Redesigning a minibinder against a HIT family protein

The target was a HIT family protein: MTQEDTIFSKIIRKEIPSYKVYEDELVYAFLDISQVTKGHTLVVPKQATTNILTADSETASAVFARVPKIARAIQEAFPDVKGMNVLSNAEEIASQSVFHWHVHLIPRYHKNNDGFGLKWEEHGSDYSASELADIAQTINQTIK

The starting design was a 69-residue minibinder: RPMTAYDQFYANYLYAAQALEEGDAAGVERYYRRFLEIGERATDLSPEDRRRFEQFKRMFERAYEEKRR

Modelled complex:
């Protein structure tokens, strides 16, 4: 768990500029300057944690309690918004670049024509029904 | 985690953008130069982080040209 200064810690403390969207005692939200789509916003906890895999329940609750209202505010501010992707990348392999947990809110205006899209290959045919049942049970058994 | 090359060029980009908004020509020169040094000399950026550096560079250069004229 990192408590070291990240760029987002410095943004929260106002040591580095940002385009603030929302702030309260637990959460800071600001524009992602890349603007993958118009209104692309990051929601971060003020209590630093590396990503969703390290967040404790209090920090996770604080972030996810604010995500829906910020997402709705974006939709209200830009009436052309037709949907929203909510994305949290954990670790370098999943494209995490800043190791301070942040949730992306990416407004969607045009299916497959926003400059953003999710691409994946489906591998469901690699698994039998019994293998899927085993996978689900294995995961279930590790939930504390 | 300590600040990475990504974190450093991102911070300098933001300072440069703020300086540009404020009409602080010295700040623009100082921070944008630093942004370029860090990003162009880094040899271990991930492909995505390299792409973000190039994107930030294009964004700043457009904003700079708009402010000059």
């Amino acid at each position: 768990m990192t408590q070291e200064d990240t760029i987002f810690s410095k943004i929260i403390r106002k040591e580095i500029p940002s385009y603030k969207v929302y702030e309260d005692e637990l959460v800071y939200a600001f524009l992602d300057i890349s603007q993958v789509t118009k209104g692309h916003t990051l929601v971060v906890p003020k209590q630093a944690t590396t990503n969703i895999l390290t967040a404790d329940s209090e920090t996770a609750s604080a972030v996810f309690a604010r995500v829906p209202k910020i997402a709705r505010a974006i939709q209200e501010a830009f009436p052309d918004v037709k949907g929203m992707n909510v994305l949290s990348n954990a670790e370098e392999i999943a494209s995490q670049s800043v190791f301070h947990w942040h949730v992306h809110l990416i407004p969607r205006y045009h299916k497959n024509n926003d400059g953003f899209g999710l691409k994946w290959e489906e591998h469901g045919s690699d698994y039998s029904a019994s293998e899927l049942a085993d996978i689900a049970q294995t995961i279930n058994q590790t939930i504390k | 985690r300590p600040m990475t090359a990504y974190d450093q060029f991102y911070a300098n980009y933001l300072y440069a953008a703020q300086a540009l908004e404020e009409g602080d020509a010295a700040g623009v020169e100082r921070y944008y130069r630093r942004f370029l040094e860090i990003g162009e000399r880094a040899t271990d950026l991930s492909p995505e982080d390299r792409r973000r550096f190039e994107q930030f560079k294009r964004m700043f250069e457009r904003a700079y040209e708009e402010k000059r004229r």

The site combined a target helix carrying Ile7, Lys10 and Ile11 with several loops. These presented Glu15, Ile16 and Pro17 in one stretch, Ile33 and Ser34 in another, and Ser95, Ser97 and Val98 in a third. The binder faced them mainly with its first and third helices. All structures, and every gain or loss in binding, were computed rather than measured.

Round 1 made the binder mutations Y10I, Y13M, Q18R and R52V. Both tyrosines lay against the target's Ile33, with Tyr10 also reaching Ile7, while Gln18 met target Pro17 and Arg52 grazed target Ser34. The set was predicted to diminish binding. The variant could not be placed reliably on the target, so no contacts explained the loss.

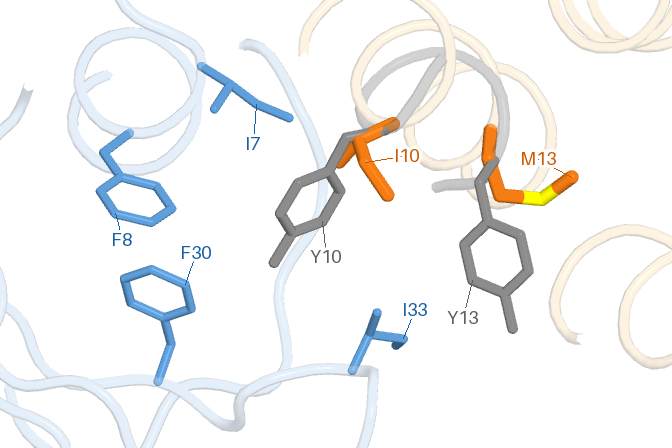
Y10I and Y13M near target Ile7, Phe8, Phe30 and Ile33, with old side chains gray, new ones orange and target residues blue. Only one of the repeated predictions is pictured each time, with dashes for its possible hydrogen bonds; only those that persist from model to model count as bonds in the text.

Round 2 tried R1Y, Y10F, E21F and Q55S on the starting design. Arg1 formed a salt bridge with target Glu91 and touched Phe99, Tyr10 covered target Ile7 and Ile33, Glu21 brushed target Tyr19, and Gln55 rested on target Ser34. Predicted binding diminished, and the binder's position was uncertain. Removing the salt bridge may have contributed.

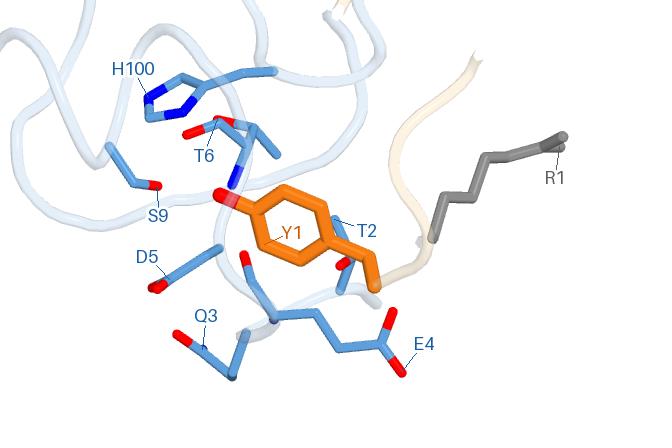
R1Y overlaid on the earlier pose, near target Thr2, Glu4 and Asp5.

Round 3 paired Y10F with R52L, changing the ring on target Ile7 and Ile33 and the arginine beside target Ser34. This too was predicted to diminish binding, with no dependable pose. Both mutations removed hydrogen-bonding groups, but their effects could not be separated.

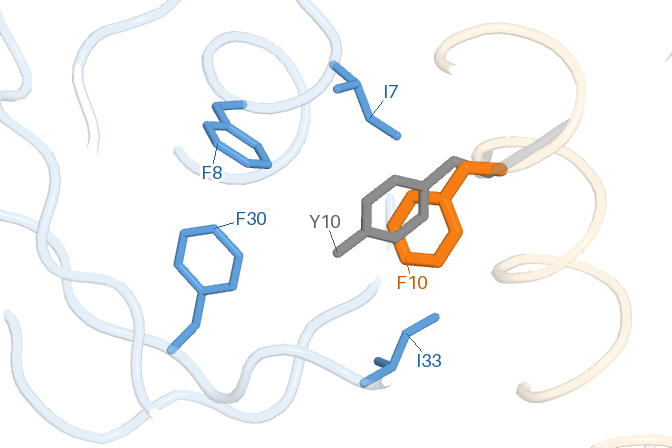
Y10F overlaid on the earlier pose, near target Ile7, Phe8, Phe30 and Ile33.

Round 4 combined R1E, M3A, A11R and R52W. On the target, Arg1 engaged Glu91 and Phe99, Met3 leaned on Lys10, Ala11 skimmed Ile7 and Ile16, and Arg52 skimmed Ser34. Modelled binding diminished, leaving the starting design as the current lead. No clear pose emerged, though a glutamate facing target Glu91 could have been repelled.

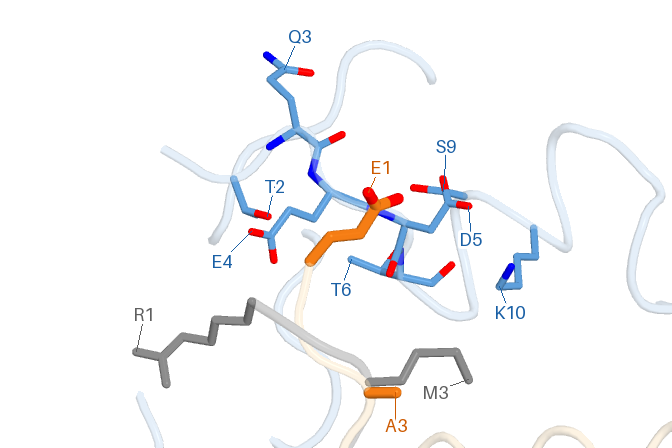
R1E and M3A overlaid on the earlier pose, near target Glu4, Asp5 and Lys10.

Round 5 introduced D7E and F56Y. The binder's Asp7 touched target Ile7, and Phe56 sat against target Ile33 and Ser34. The pair was predicted to boost binding and became the current lead. Glu7 kept the old contact and added target Val98, plausibly because it was one carbon longer, while Tyr56 stayed on target Ile33. Either mutation could have supplied the gain.

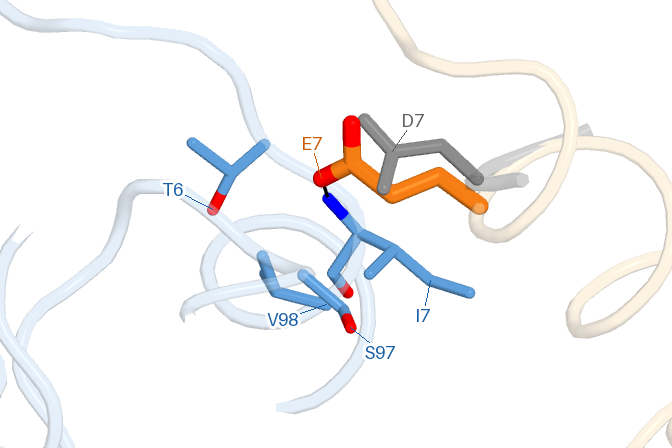
D7E beside target Thr6, Ile7, Ser97 and Val98.

Round 6 tested R1S alone, at a loop residue that now rested on target Phe99. It boosted predicted binding and was kept. Ser1 made no lasting contact, but the binder shifted: Met3 gained target Ile16, Tyr6 traded target Ser97 and Val98 for Ile7, and Glu7 traded target Val98 for Lys10. The benefit was probably indirect, with a smaller residue letting the binder settle differently.

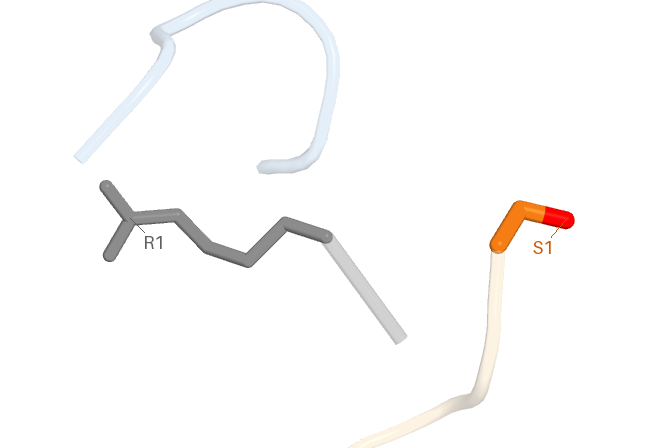
R1S with the old binder overlaid on the new pose and no target residue close enough to draw.

Round 7 made E7Y and Q55Y. Glu7 hydrogen-bonded to the backbone of target Ile7, formed a salt bridge with target Lys10, and nestled against both and Ile16. Gln55 touched target Ser34. The mutations were predicted to diminish binding sharply and were dropped. There was no trustworthy pose, but a bulky, neutral tyrosine at position 7 could not have kept the salt bridge.

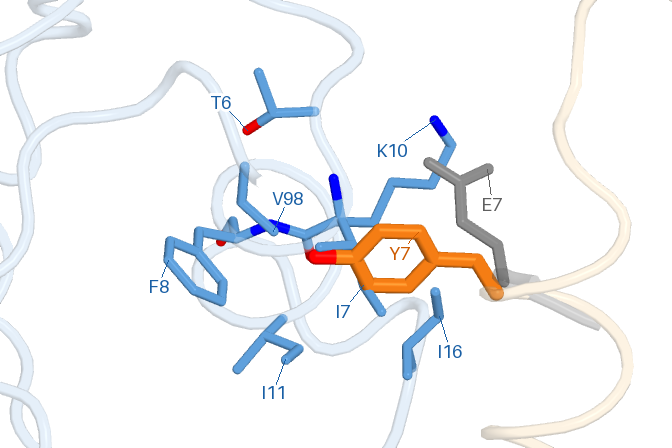
E7Y overlaid on the earlier pose, near target Ile7, Lys10, Ile16 and Val98.

Round 8 used Y13M to replace a ring lying on target Ile33. Computed binding diminished, so the tyrosine stayed. Met13 found no steady partner, and the binder's Gln55 lost target Ser34. A flat, rigid ring apparently covered this isoleucine better than a flexible chain did.

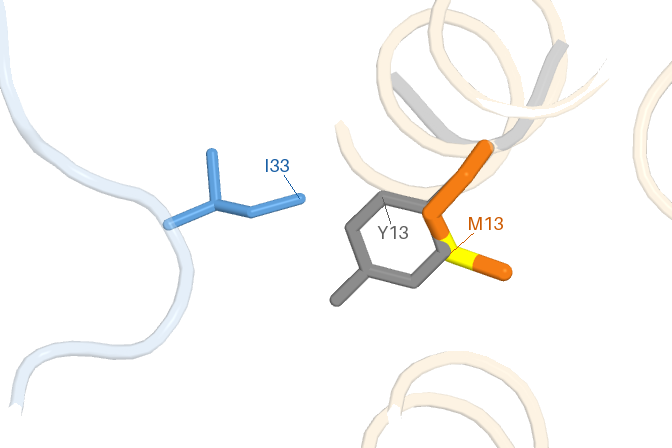
Y13M beside target Ile33.

Round 9 enlarged another ring on target Ile33 with Y56W. Predicted binding was about the same, and the current lead stood. Trp56 kept that contact and hydrogen-bonded to target Ser34, but Arg52 lost its hydrogen bond to target Ser97 and Met59 came off target Ile33. The gain and losses may have cancelled.

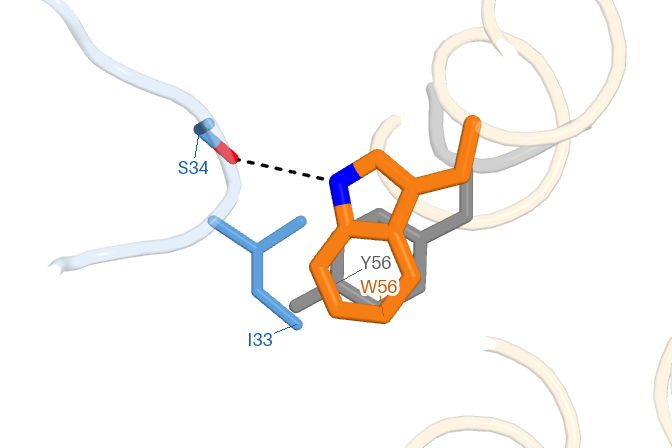
Y56W beside target Ile33 and Ser34.

Round 10 brought Y15F and D49N. By then Tyr15 touched target Pro17, and Asp49 had no stable contact. Together the mutations were predicted to boost binding, and both were carried forward. Phe15 lay across target Ile16 and Pro17, a nonpolar surface suited to a ring without a hydroxyl, and Asn49 hydrogen-bonded to target Ser97. The pose also moved. Tyr6 returned from target Ile7 to Ser97 and Val98, Leu14 replaced Met3 on target Ile16, and Glu7 stopped packing against target Lys10. Any of this could have contributed.

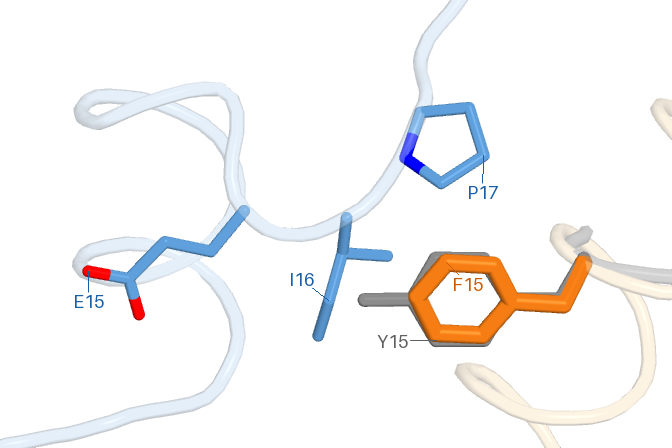
Y15F near target Glu15, Ile16 and Pro17, with the old binder overlaid on the new pose.

Round 11 combined Y10A, Y13F, D44N and E48M. Tyr10 covered target Ile7 and Ile33, Tyr13 shared that Ile33, Asp44 sat in a loop without a steady target partner, and Glu48 only grazed target Ser95. Modelled binding got a boost, making this the current lead. Phe13 held target Ile33 and Met48 settled against target Ser95, while Ala10 hardly reached its former partners. Met3 also gained target Ile7, and Glu7 gained target Val98. Shrinking position 10 may have let its neighbors approach, although no variant isolated that change.

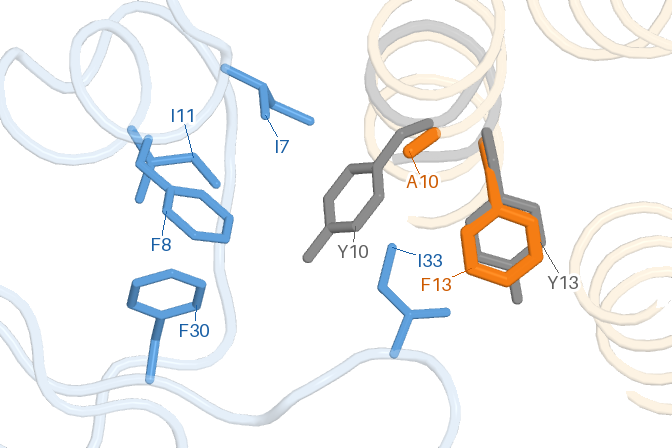
Y10A and Y13F near target Ile7, Ile11 and Ile33.

Round 12 tried F13V and F15E, replacing the ring on target Ile33 and the ring on target Ile16 and Pro17. Predicted binding diminished greatly, and neither was kept. The binder had no convincing placement. Valine was probably too short to stand in for a ring, and glutamate would have brought charge to a nonpolar patch next to target Glu15.

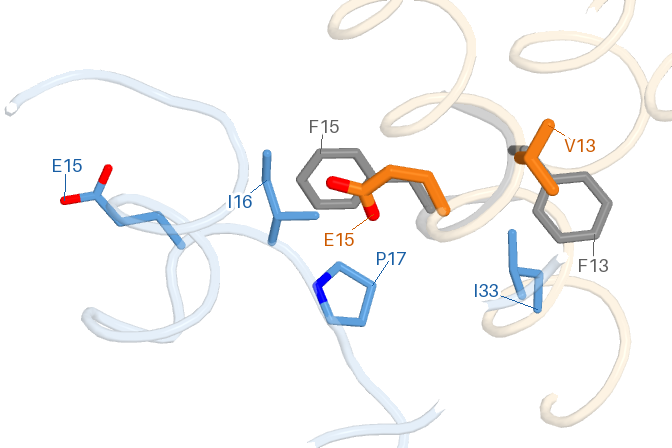
F15E and F13V near target Glu15, Ile16, Pro17 and Ile33.

Round 13 made M3G and L14P. Met3 touched target Ile7 and Lys10, while Leu14 bridged target Ile16, Pro17 and Ile33. The pair was predicted to diminish binding severely and was discarded. No reliable pose remained. Proline lacks the backbone hydrogen that a helix needs and likely distorted the binder's first helix, while glycine left no side chain for packing.

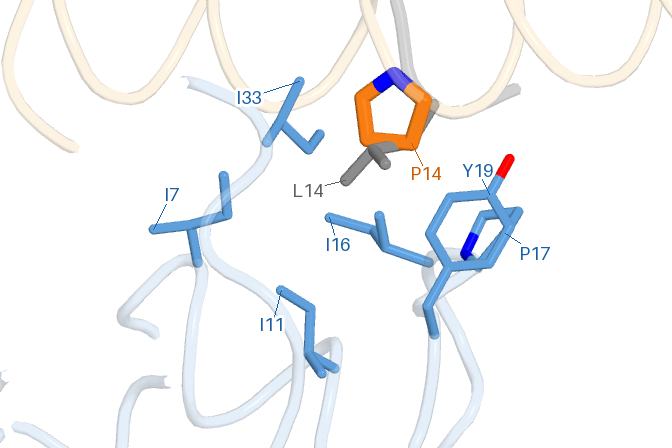
L14P near target Ile16, Pro17, Tyr19 and Ile33.

Round 14 introduced A11Y and F13I, where Ala11 sat against target Ile16 and Phe13 against target Ile33. Computed binding diminished steeply, so the current lead held. With the pose unresolved, crowding by the tyrosine and loss of the ring at position 13 were both plausible causes.

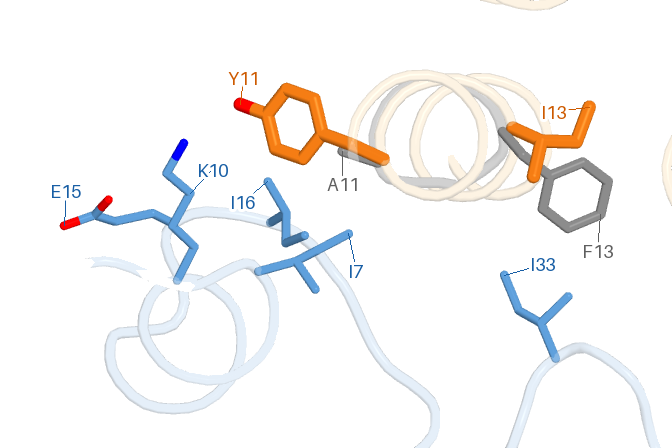
A11Y and F13I near target Ile7, Lys10, Ile16 and Ile33.

Round 15 removed a hydroxyl with Y6F, from a ring resting on target Ser97 and Val98. This was predicted to leave binding essentially unchanged, and Tyr6 was retained. Phe6 made the same contacts, suggesting that the ring did the work.

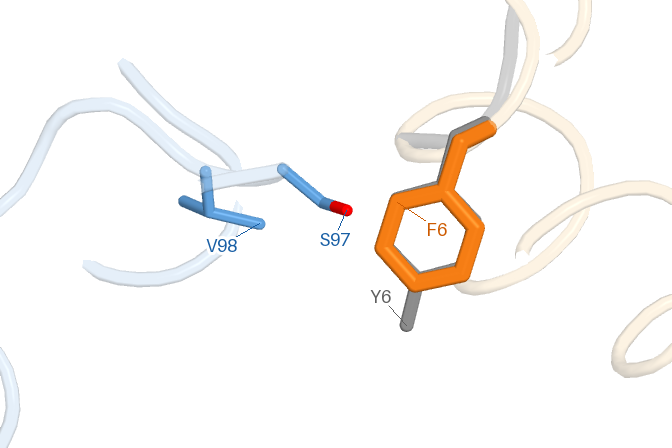
Y6F beside target Ser97 and Val98.

Round 16 combined M3E, F13I, L14K and M59L. Met3 lay on target Ile7 and Lys10. The other three residues converged on target Ile33, with Leu14 also meeting Ile16 and Pro17. The set was predicted to diminish binding heavily and was set aside. It gave no credible pose, but putting charges in place of two hydrophobic contacts was probably costly, as was losing the ring.

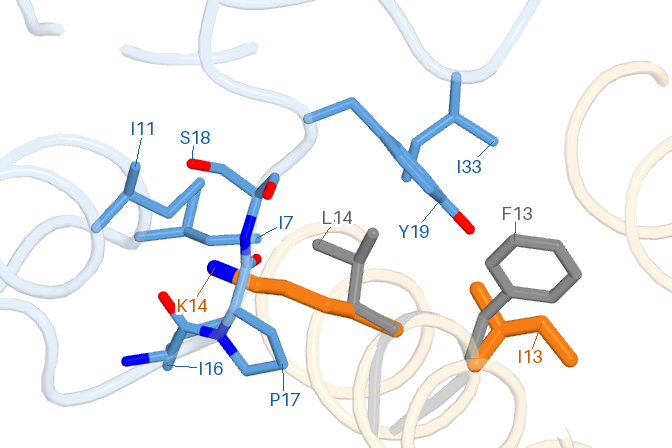
L14K and F13I overlaid on the earlier pose, near target Ile16, Pro17 and Ile33.

Round 17 paired M3Q with A11F, changing the methionine on target Ile7 and Lys10 and the alanine on target Ile16. Predicted binding diminished by a wide margin. Gln3 only brushed target Lys10, while Phe11 pressed on target Lys10 and Ile16, and Leu14 lost its hold on the latter. New hydrogen bonds from Thr4 to the backbone of target Ser97 and from Arg52 to target Ser34 did not compensate, nor did Thr4 touching target Phe99. The large ring may have displaced better packing, or the methionine may have been missed.

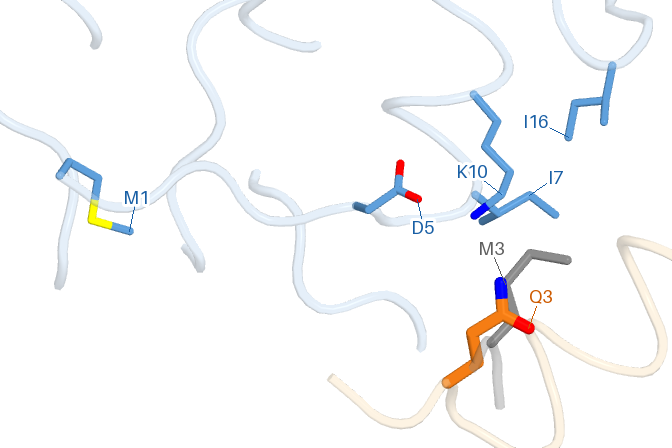
M3Q near target Met1, Asp5, Ile7, Lys10 and Ile16.

The best design was the one from round 11, predicted to bind far better than the start. It carried R1S, D7E, Y10A, Y13F, Y15F, D44N, E48M, D49N and F56Y: SPMTAYEQFAANFLFAAQALEEGDAAGVERYYRRFLEIGERATNLSPMNRRRFEQYKRMFERAYEEKRR

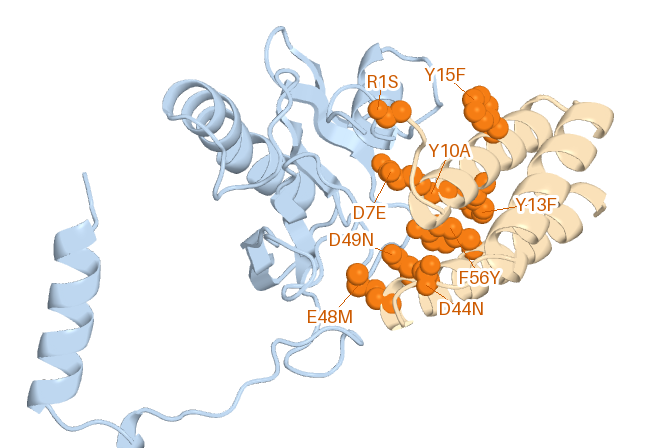
The final complex, with the target pale blue, the binder pale orange and side chains that differ from the start as orange spheres.

The predictions favored a binder that covered the target's Ile16, Pro17 and Ile33 with hydrophobic side chains. That meant aromatic rings at binder positions 13, 15 and 56, leucine at 14 and methionine at 59. Around target Ile7 and Val98, they favored methionine at 3, a ring at 6 with or without its hydroxyl, and glutamate at 7 to hydrogen-bond with the target backbone. The target's serines mostly took polar partners, with Asn49 and Arg52 bonding to Ser97 and Gln55 and Tyr56 to Ser34, while Met48 rested on Ser95.

Small residues at binder positions 1, 10 and 11 accompanied the best predicted binding. The clearest thing to avoid was giving up the ring at 13. Bulk at 7 or 11, charge at 14 or 15, proline at 14 and replacing Met3 also looked unfavorable, although each was tested only alongside other mutations.